# Shaping a nanobody to a bacterial cupin domain

A surface that mixes exposed backbone, nonpolar side chains and charged groups poses a chemical problem: a binder must cover the nonpolar parts while finding partners for the polar groups it takes away from water. Such a site occurs on our target, an (S)-ureidoglycine aminohydrolase cupin domain-containing protein from Actinomycetota. All structures and effects described here come from prediction, not measurement, and real binding may differ.

Target sequence: MSHPPVVASTWQSLFDRLEDWGLKPGADSGTPMTRGCVLKTWQNVETGLWECTPGGWTVEDRPDEESVIILAGRARVTDADGTVNVISEGSTVVFPRGWYGRWDVEETIVKYYVSIR

Starting nanobody: QVQLQESGGGLEQAGDSLRLSCAASGLTFNIELAGWFRQAPGKEREFVAYIDLKKDKIYYTNSVKGRFTISRDNAKNTVYLQMNSLKPEDTAVYYCARVEKPSIHVNRRGKYYWGQGTQVTVSS

Predicted starting complex, target first:
């Protein structure tokens, strides 16, 4: 039997499927709570939708490569050298494995992600 | 089945101290987070203090640093919150939590287990 594509007509249609994924690990500012919906997992790869409320955390030695498009909200991403990138609806970001930095979510973020461990 | 039991809440005056306890039973898996959250009327639940058990690192929300201390007794599966120099803004329902160690995927977190909550009220 063939493997049909996973389809959602709009990303908003997935909101009823978001599951509570809890406090963002490493949170040290606010209480960034996450929800998520896994669309597909195979081997070391996962793709899905992720929502995070305002708050901040550090990232140390990121264990995965992650490709992201921001669907809603706004955040500041600060690199190890202090460079700040503001991301919002439409922003495309690739977080490389081994990355050190920081997220500060200012308006509830929604991202579509592909994570490769 | 996992059960978390908070105790130690109550009515205090500003400047007083209070110690919350949270005993866990039924834990049959590794835990990555143990800690305390609170929810004041009309506000969202916020973290107060937690232990990242994998890194053995403790986090405090800014408003409680220097006043609150989280600790644990692994033999009793119990986590404590020592609350000194209490302020009226500390008034909330305090919830203890344990988080199951997650899968290999970075964005997902393990299942959260919550206590029923204990009320802390601080009057001026």
């Amino acid at each position: 039997m063939s493997h049909p594509p996973v389809v959602a007509s709009t990303w908003q249609s997935l909101f009823d499927r978001l599951e509570d994924w809890g406090l963002k690990p490493g949170a040290d500012s606010g209480t960034p709570m996450t929800r998520g919906c896994v669309l597909k997992t195979w081997q070391n790869v996962e793709t899905g939708l992720w929502e995070c409320t305002p708050g901040g955390w550090t990232v140390e030695d990121r264990p995965d490569e992650e490709s992201v498009i921001i669907l809603a909200g706004r955040a500041r991403v600060t690199d190890a050298d202090g460079t700040v990138n503001v991301i919002s609806e439409g922003s495309t970001v690739v977080f490389p494995r081994g990355w050190y930095g920081r997220w500060d979510v200012e308006e509830t973020i929604v991202k579509y992600y592909v994570s490769i461990r | 089945q996992v059960q978390l039991q908070e105790s130690g809440g109550g009515l205090e005056q500003a400047g007083d101290s209070l110690r919350l306890s949270c005993a866990a039973s039924g834990l049959t898996f590794n835990i990555e987070l143990a800690g305390w959250f609170r929810q004041a009327p009309g506000k969202e639940r916020e973290f107060v203090a937690y232990i990242d058990l994998k890194k053995d690192k403790i986090y405090y929300t800014n408003s409680v640093k220097g006043r609150f201390t989280i600790s644990r007794d692994n033999a009793k599966n119990t986590v404590y919150l020592q609350m000194n120099s209490l302020k009226p803004e500390d008034t909330a329902v305090y919830y203890c939590a344990r988080v199951e160690k997650p899968s290999i995927h970075v964005n997902r977190r393990g299942k959260y287990y919550w206590g029923q909550g204990t009320q802390v009220t601080v009057s001026s």

Residues are numbered sequentially along each chain, not by an antibody scheme. All mutations are in the nanobody. Each candidate is built on and compared with the current lead, which at first is the starting design.

(1) R108W replaces a CDR3 arginine that lies against target Trp21 and Val38 and forms a salt bridge with target Glu46. The variant's predicted affinity decreases, and it is set aside. No reliable binding arrangement emerges. Tryptophan cannot pair with a carboxylate as arginine does, which may account for the loss.

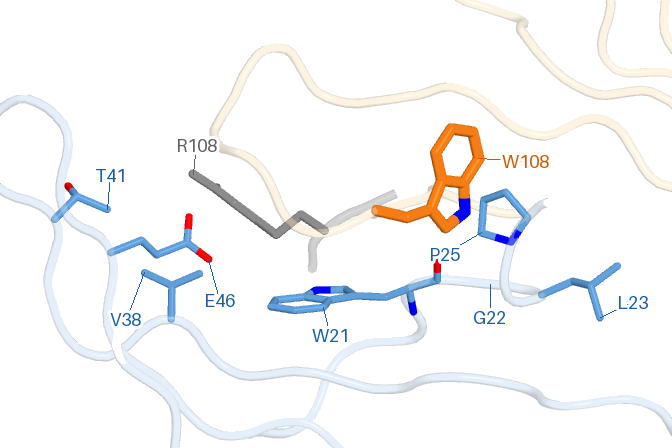
R108W near target Trp21, Val38 and Glu46, with the old side chain gray, the new one orange and target residues blue. These views use one predicted model apiece and draw its polar contacts as dashes; the text counts only contacts that most of the models share.

(2) I104Y/R109Y alters two CDR3 residues: Ile104, whose backbone hydrogen-bonds to target Arg117, and Arg109, which rests on target Trp21 and Pro25. Owing to this pair, the modelled complex weakens, and the lead is unchanged. The nanobody cannot be placed with confidence, so contacts offer no explanation, and neither tyrosine can be singled out.

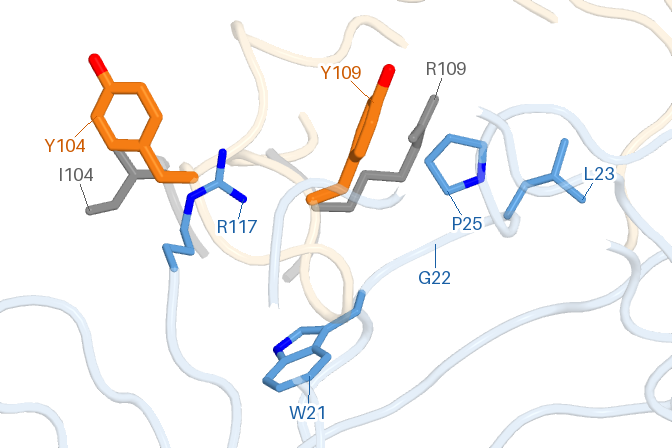
I104Y/R109Y, with target Trp21, Pro25 and Arg117.

(3) V99Q/Y112L also lies in CDR3. Val99 has no steady contact, while Tyr112 covers target Gly22 and hydrogen-bonds to the backbone of target Leu23. With these mutations the nanobody is predicted to bind better, and both enter the lead. Gln99 hydrogen-bonds to the backbone of target Trp21, whereas Leu112 only grazes target Asp20 and Gly22. Binder Leu33 also meets target Leu23. The new amide plausibly compensates for the lost tyrosine bond, although the two effects are not separated here.

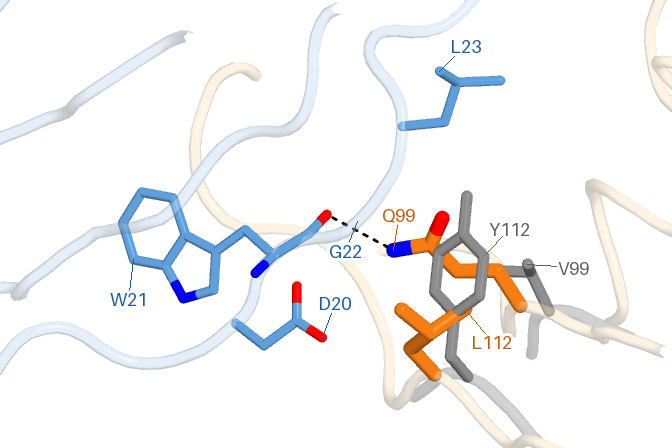
V99Q/Y112L, with target Asp20, Trp21, Gly22 and Leu23.

(4) H105F replaces a CDR3 histidine that sits on target Thr41 and Glu46. Computed affinity increases, and this candidate becomes the current lead. Phenylalanine keeps both contacts and extends to target Asn44, Val45 and Arg117, while binder Lys57 gains a salt bridge with target Glu60. The larger, less polar ring probably fits well because even polar residues present carbon surfaces to lie against.

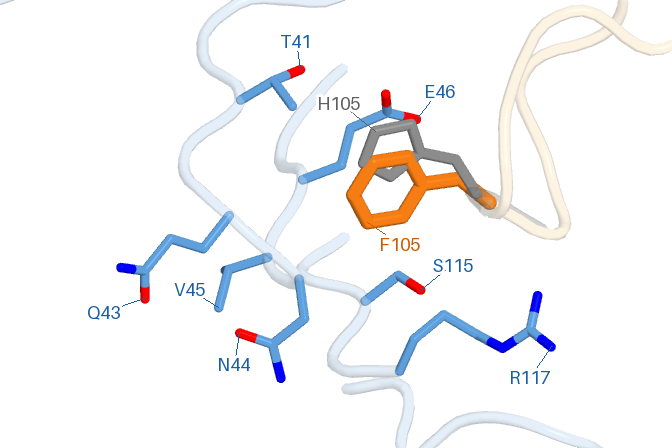
H105F, with target Thr41, Asn44, Val45, Glu46 and Arg117.

(5) N107H/R109P changes Asn107, which lies against target Trp50 and Tyr113 and hydrogen-bonds to target Glu66 and Lys111, together with Arg109, the neighbour of target Trp21 and Pro25. The predicted complex weakens greatly, and the pair is dropped. No dependable arrangement is found. Histidine may fail to reproduce the amide's bonding geometry, or proline may distort CDR3.

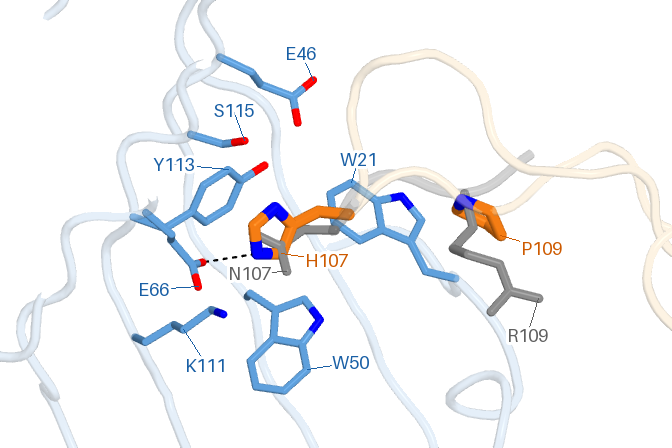
N107H/R109P, with target Trp21, Trp50, Glu66, Lys111 and Tyr113.

(6) F105R exchanges the ring that spans target Thr41, Asn44, Val45, Glu46 and Arg117 for a positive side chain. The nanobody ends up binding worse in the model, so Phe105 stays. Arginine forms a salt bridge with target Glu46 but otherwise touches only Thr41, and the bridge from binder Lys57 disappears. An added charge pair apparently does not repay the loss of broad coverage.

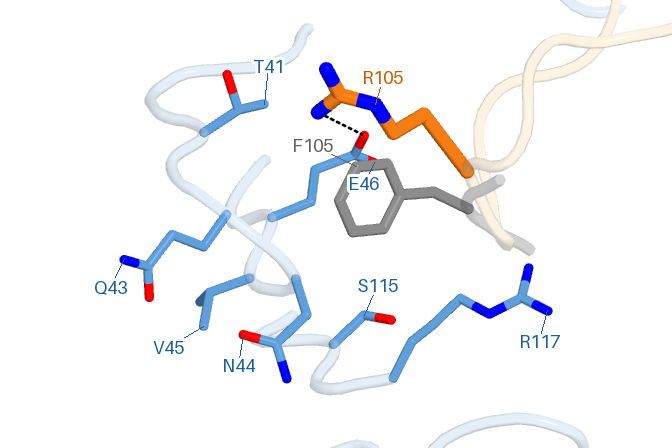
F105R, with target Thr41, Asn44, Val45, Glu46 and Arg117.

(7) F105S/N107S shortens both that phenylalanine and the asparagine bonded to target Glu66 and Lys111. Expected affinity decreases, and neither mutation is kept. Ser105 merely brushes target Arg117, and Ser107 target Glu46, while neighbouring CDR3 contacts also fall away. The serines seem too short to reach the former partners, though their separate costs are unknown.

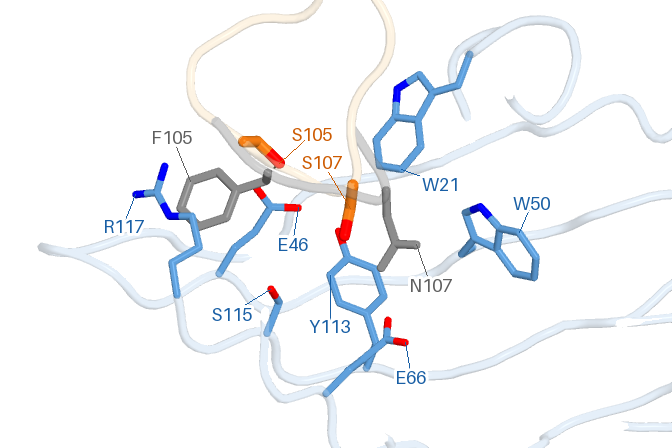
F105S/N107S, with target Glu46, Trp50, Glu66, Tyr113 and Arg117.

(8) D52L replaces a CDR2 aspartate that has no lasting contact with the target. Owing to this mutation, the modelled complex strengthens, giving a new lead. Leu52 settles against target Pro25. Binder Gln99 shifts its hydrogen bond to the backbone of target Leu23, and binder Arg109 now lies near the likewise positive target Lys24. An uncharged side chain probably suits the proline ring better than a carboxylate, which is costly to remove from water.

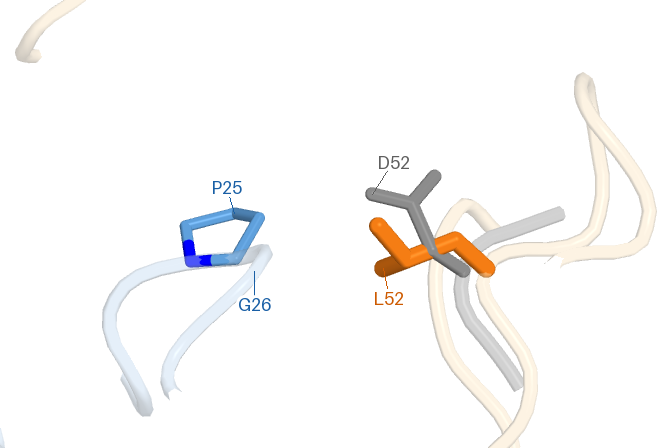
D52L, with target Pro25 and Gly26.

(9) Y59F/Q99V removes the hydroxyl from a CDR2 tyrosine resting on target Gly26, and the amide that touches target Gly22 and bonds to the Leu23 backbone. The nanobody is predicted to bind much worse, and the lead stands. Its placement becomes uncertain. Valine has no side-chain group for hydrogen bonding, a plausible cause, but this pair alone cannot apportion the loss.

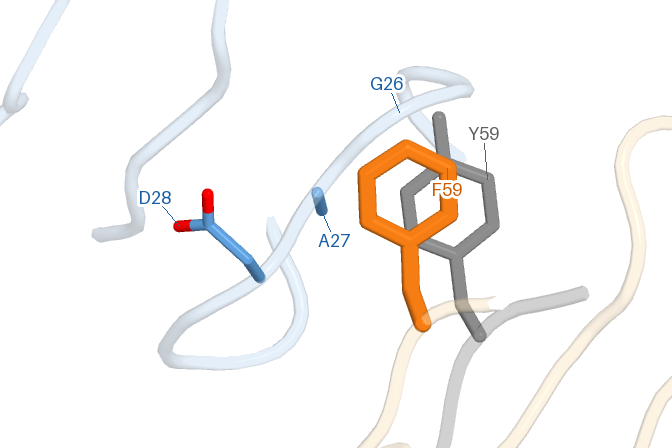
Y59F, with target Gly26, Ala27 and Asp28.

(10) I104P replaces the isoleucine that now both touches target Arg117 and hydrogen-bonds to it through the backbone. Predicted affinity is maintained, and without a clear gain the lead keeps Ile104. Proline still lies against target Arg117, but the hydrogen bond is gone. That bond seems dispensable, or perhaps a stiffer loop offsets its loss.

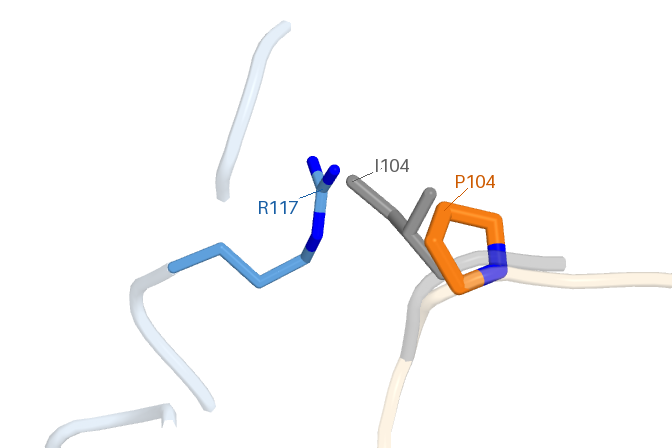
I104P, with target Arg117.

(11) K57Y/Q99V replaces the CDR2 lysine paired with target Glu60 and the glutamine bonded to the target Leu23 backbone. Owing to these mutations, the computed complex weakens sharply, and both are discarded. No trustworthy arrangement results. Two polar links are removed at once, so the value of the salt bridge itself remains unclear.

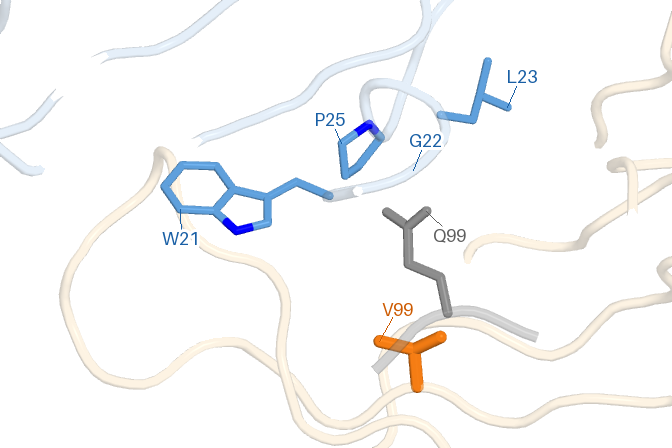
Q99V, with target Trp21, Gly22, Leu23 and Pro25.

(12) Q99V alone restores the starting valine in place of the glutamine beside target Gly22 and Leu23. The nanobody ends up binding far worse in the prediction, so Gln99 remains. Again it has no reliable placement. This mutation could by itself explain candidates 9 and 11, leaving Y59F and K57Y unjudged. The starting design tolerated valine, but there Tyr112 bonded to the same target backbone, which suggests that this stretch needs a polar partner.

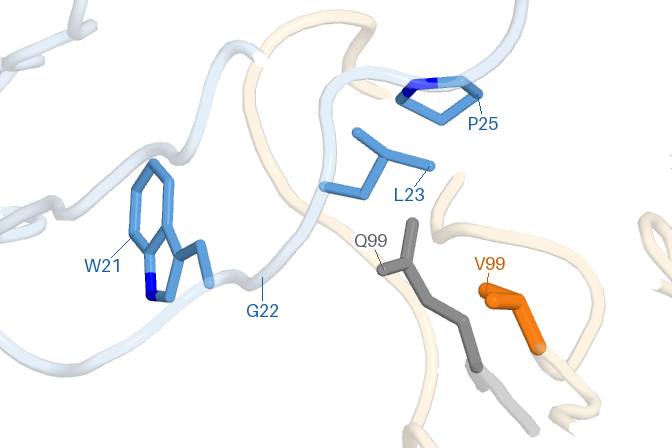
Q99V, with target Trp21, Gly22, Leu23 and Pro25.

(13) L52G/V106E removes the side chain on target Pro25 and changes a CDR3 valine that lies against target Pro63 and Asp64. Modelled affinity decreases steeply, and the candidate is set aside. No bound arrangement is convincing. Glutamate may be repelled by target Asp64, while glycine would uncover Pro25 and could loosen CDR2; either might be responsible.

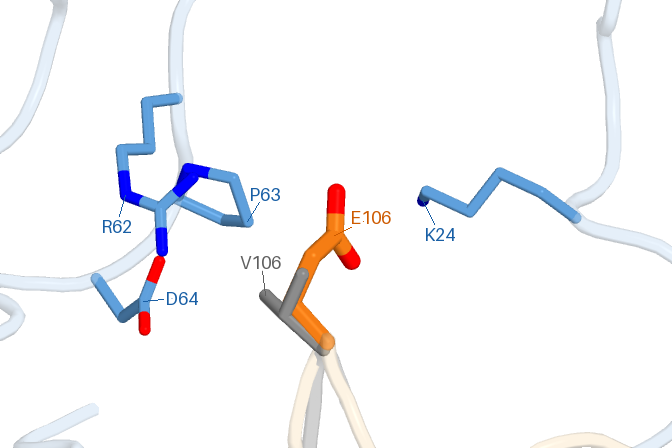
V106E, with target Lys24, Arg62, Pro63 and Asp64.

(14) Y59L replaces the aromatic ring resting on target Gly26. Owing to this mutation, the predicted complex weakens greatly, and Tyr59 is retained. Leucine still touches target Gly26 and also reaches Asp28, so the contacts alone do not explain the drop. A flat ring may cover the exposed backbone at glycine better than a branched side chain does.

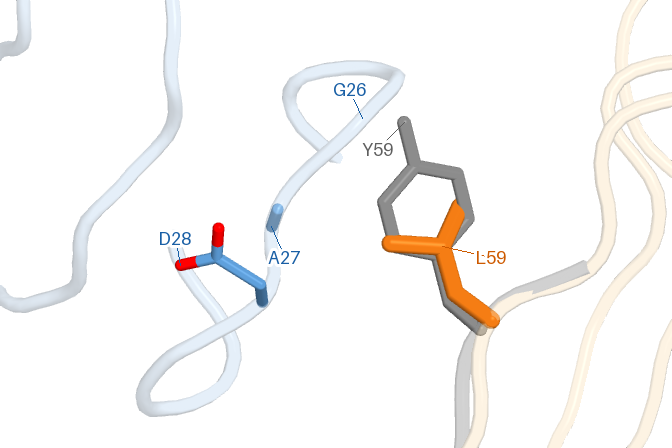
Y59L, with target Gly26, Ala27 and Asp28.

(15) I104P/R109W changes the isoleucine at target Arg117 and the arginine that touches target Trp21 and Pro25 close to Lys24. The nanobody is expected to bind better, and both mutations join the lead. Pro104 lies against target Arg117 and Trp109 against Pro25, while binder Gln99 regains its bond to the target Trp21 backbone. Because I104P alone made little difference, the gain probably comes from position 109, where repulsion from target Lys24 is relieved.

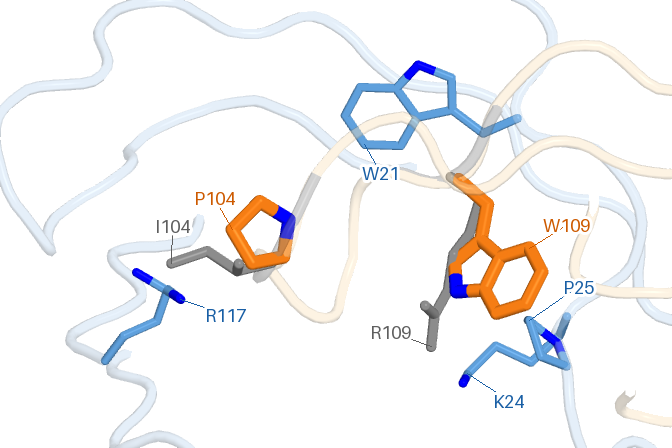
I104P/R109W, with target Trp21, Lys24, Pro25 and Arg117.

(16) L52Q puts an amide in place of the leucine on target Pro25. Computed affinity is essentially maintained, and the lead keeps leucine. Gln52 only skims target Pro25 and Gly26, while binder Leu112 picks up target Met33. The benefit in candidate 8 may therefore owe more to removing aspartate than to leucine's particular fit.

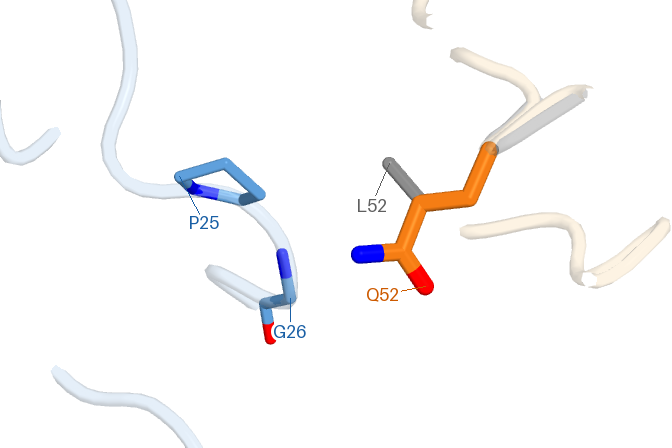
L52Q, with target Pro25 and Gly26.

(17) L33S replaces a CDR1 leucine that by now makes only glancing contact with target Leu23. The modelled complex weakens, so Leu33 stays. Serine has no steady contact, and binder Phe47 and Tyr50 shift their contacts along the target. Losing so light a touch hardly explains the result; leucine may also support the nanobody's surrounding loops.

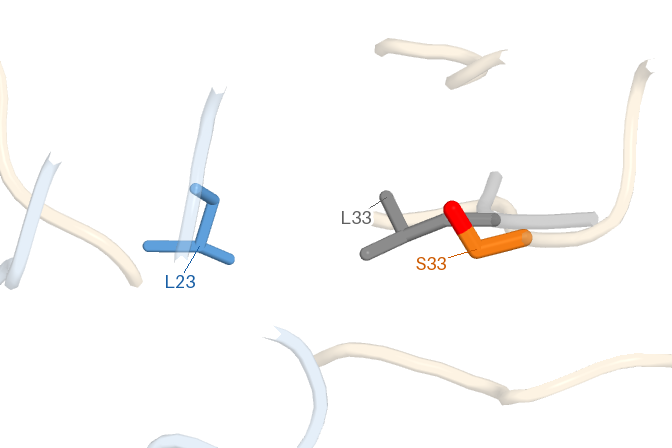
L33S, with target Leu23.

(18) W109T exchanges the tryptophan on target Pro25 for a small polar residue. The nanobody is predicted to bind about as well as before, and the lead is unchanged. Threonine keeps the Pro25 contact and hydrogen-bonds to the target Trp21 backbone, while the backbone of binder Gly110 bonds to that of target Gly22. A large ring thus seems unnecessary, consistent with charge removal being the benefit in candidate 15.

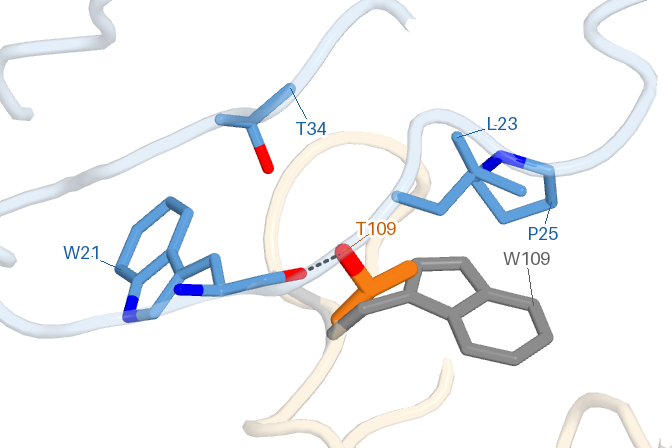
W109T, with target Trp21, Leu23 and Pro25.

The best design overall is candidate 15, which carries D52L/V99Q/I104P/H105F/R109W/Y112L. It has a confidently modelled interface and is predicted to bind far better than the starting nanobody.

Final nanobody: QVQLQESGGGLEQAGDSLRLSCAASGLTFNIELAGWFRQAPGKEREFVAYILLKKDKIYYTNSVKGRFTISRDNAKNTVYLQMNSLKPEDTAVYYCARQEKPSPFVNRWGKLYWGQGTQVTVSS

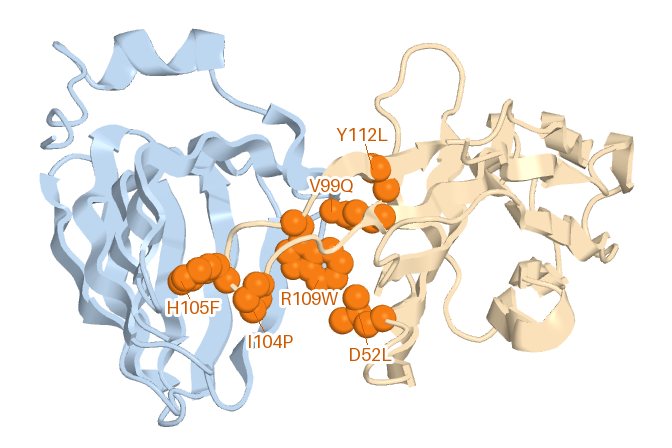
The whole final complex, with the target pale blue, the nanobody pale orange and side chains that differ from the start as orange spheres.

The predictions favor a binder that serves two regions. Along the target stretch from Trp21 to Thr31, they favor Gln99 as a hydrogen-bond partner for the backbone, tyrosine at 59 over target Gly26, and leucine at 33. Near target Pro25 they favor uncharged side chains: leucine or glutamine at 52, and tryptophan or threonine at 109. Binder Phe37, Phe47 and Tyr50 also line this stretch, although they are never varied.

On the adjoining strands, the predictions favor phenylalanine at 105 for broad coverage and arginine at 108 opposite target Glu46. Asn107, bonded to target Glu66 and Lys111, and Val106, against target Pro63 and Asp64, appear worth keeping, though each is changed only in pairs. Position 104 accepts isoleucine or proline.

The predictions argue against leaving the target Trp21 to Leu23 backbone without a polar partner, replacing the ring at 59 with leucine, or trading the ring at 105 for a salt bridge. More tentatively, they disfavor positive charge near target Lys24 and negative charge near target Pro25 or Asp64.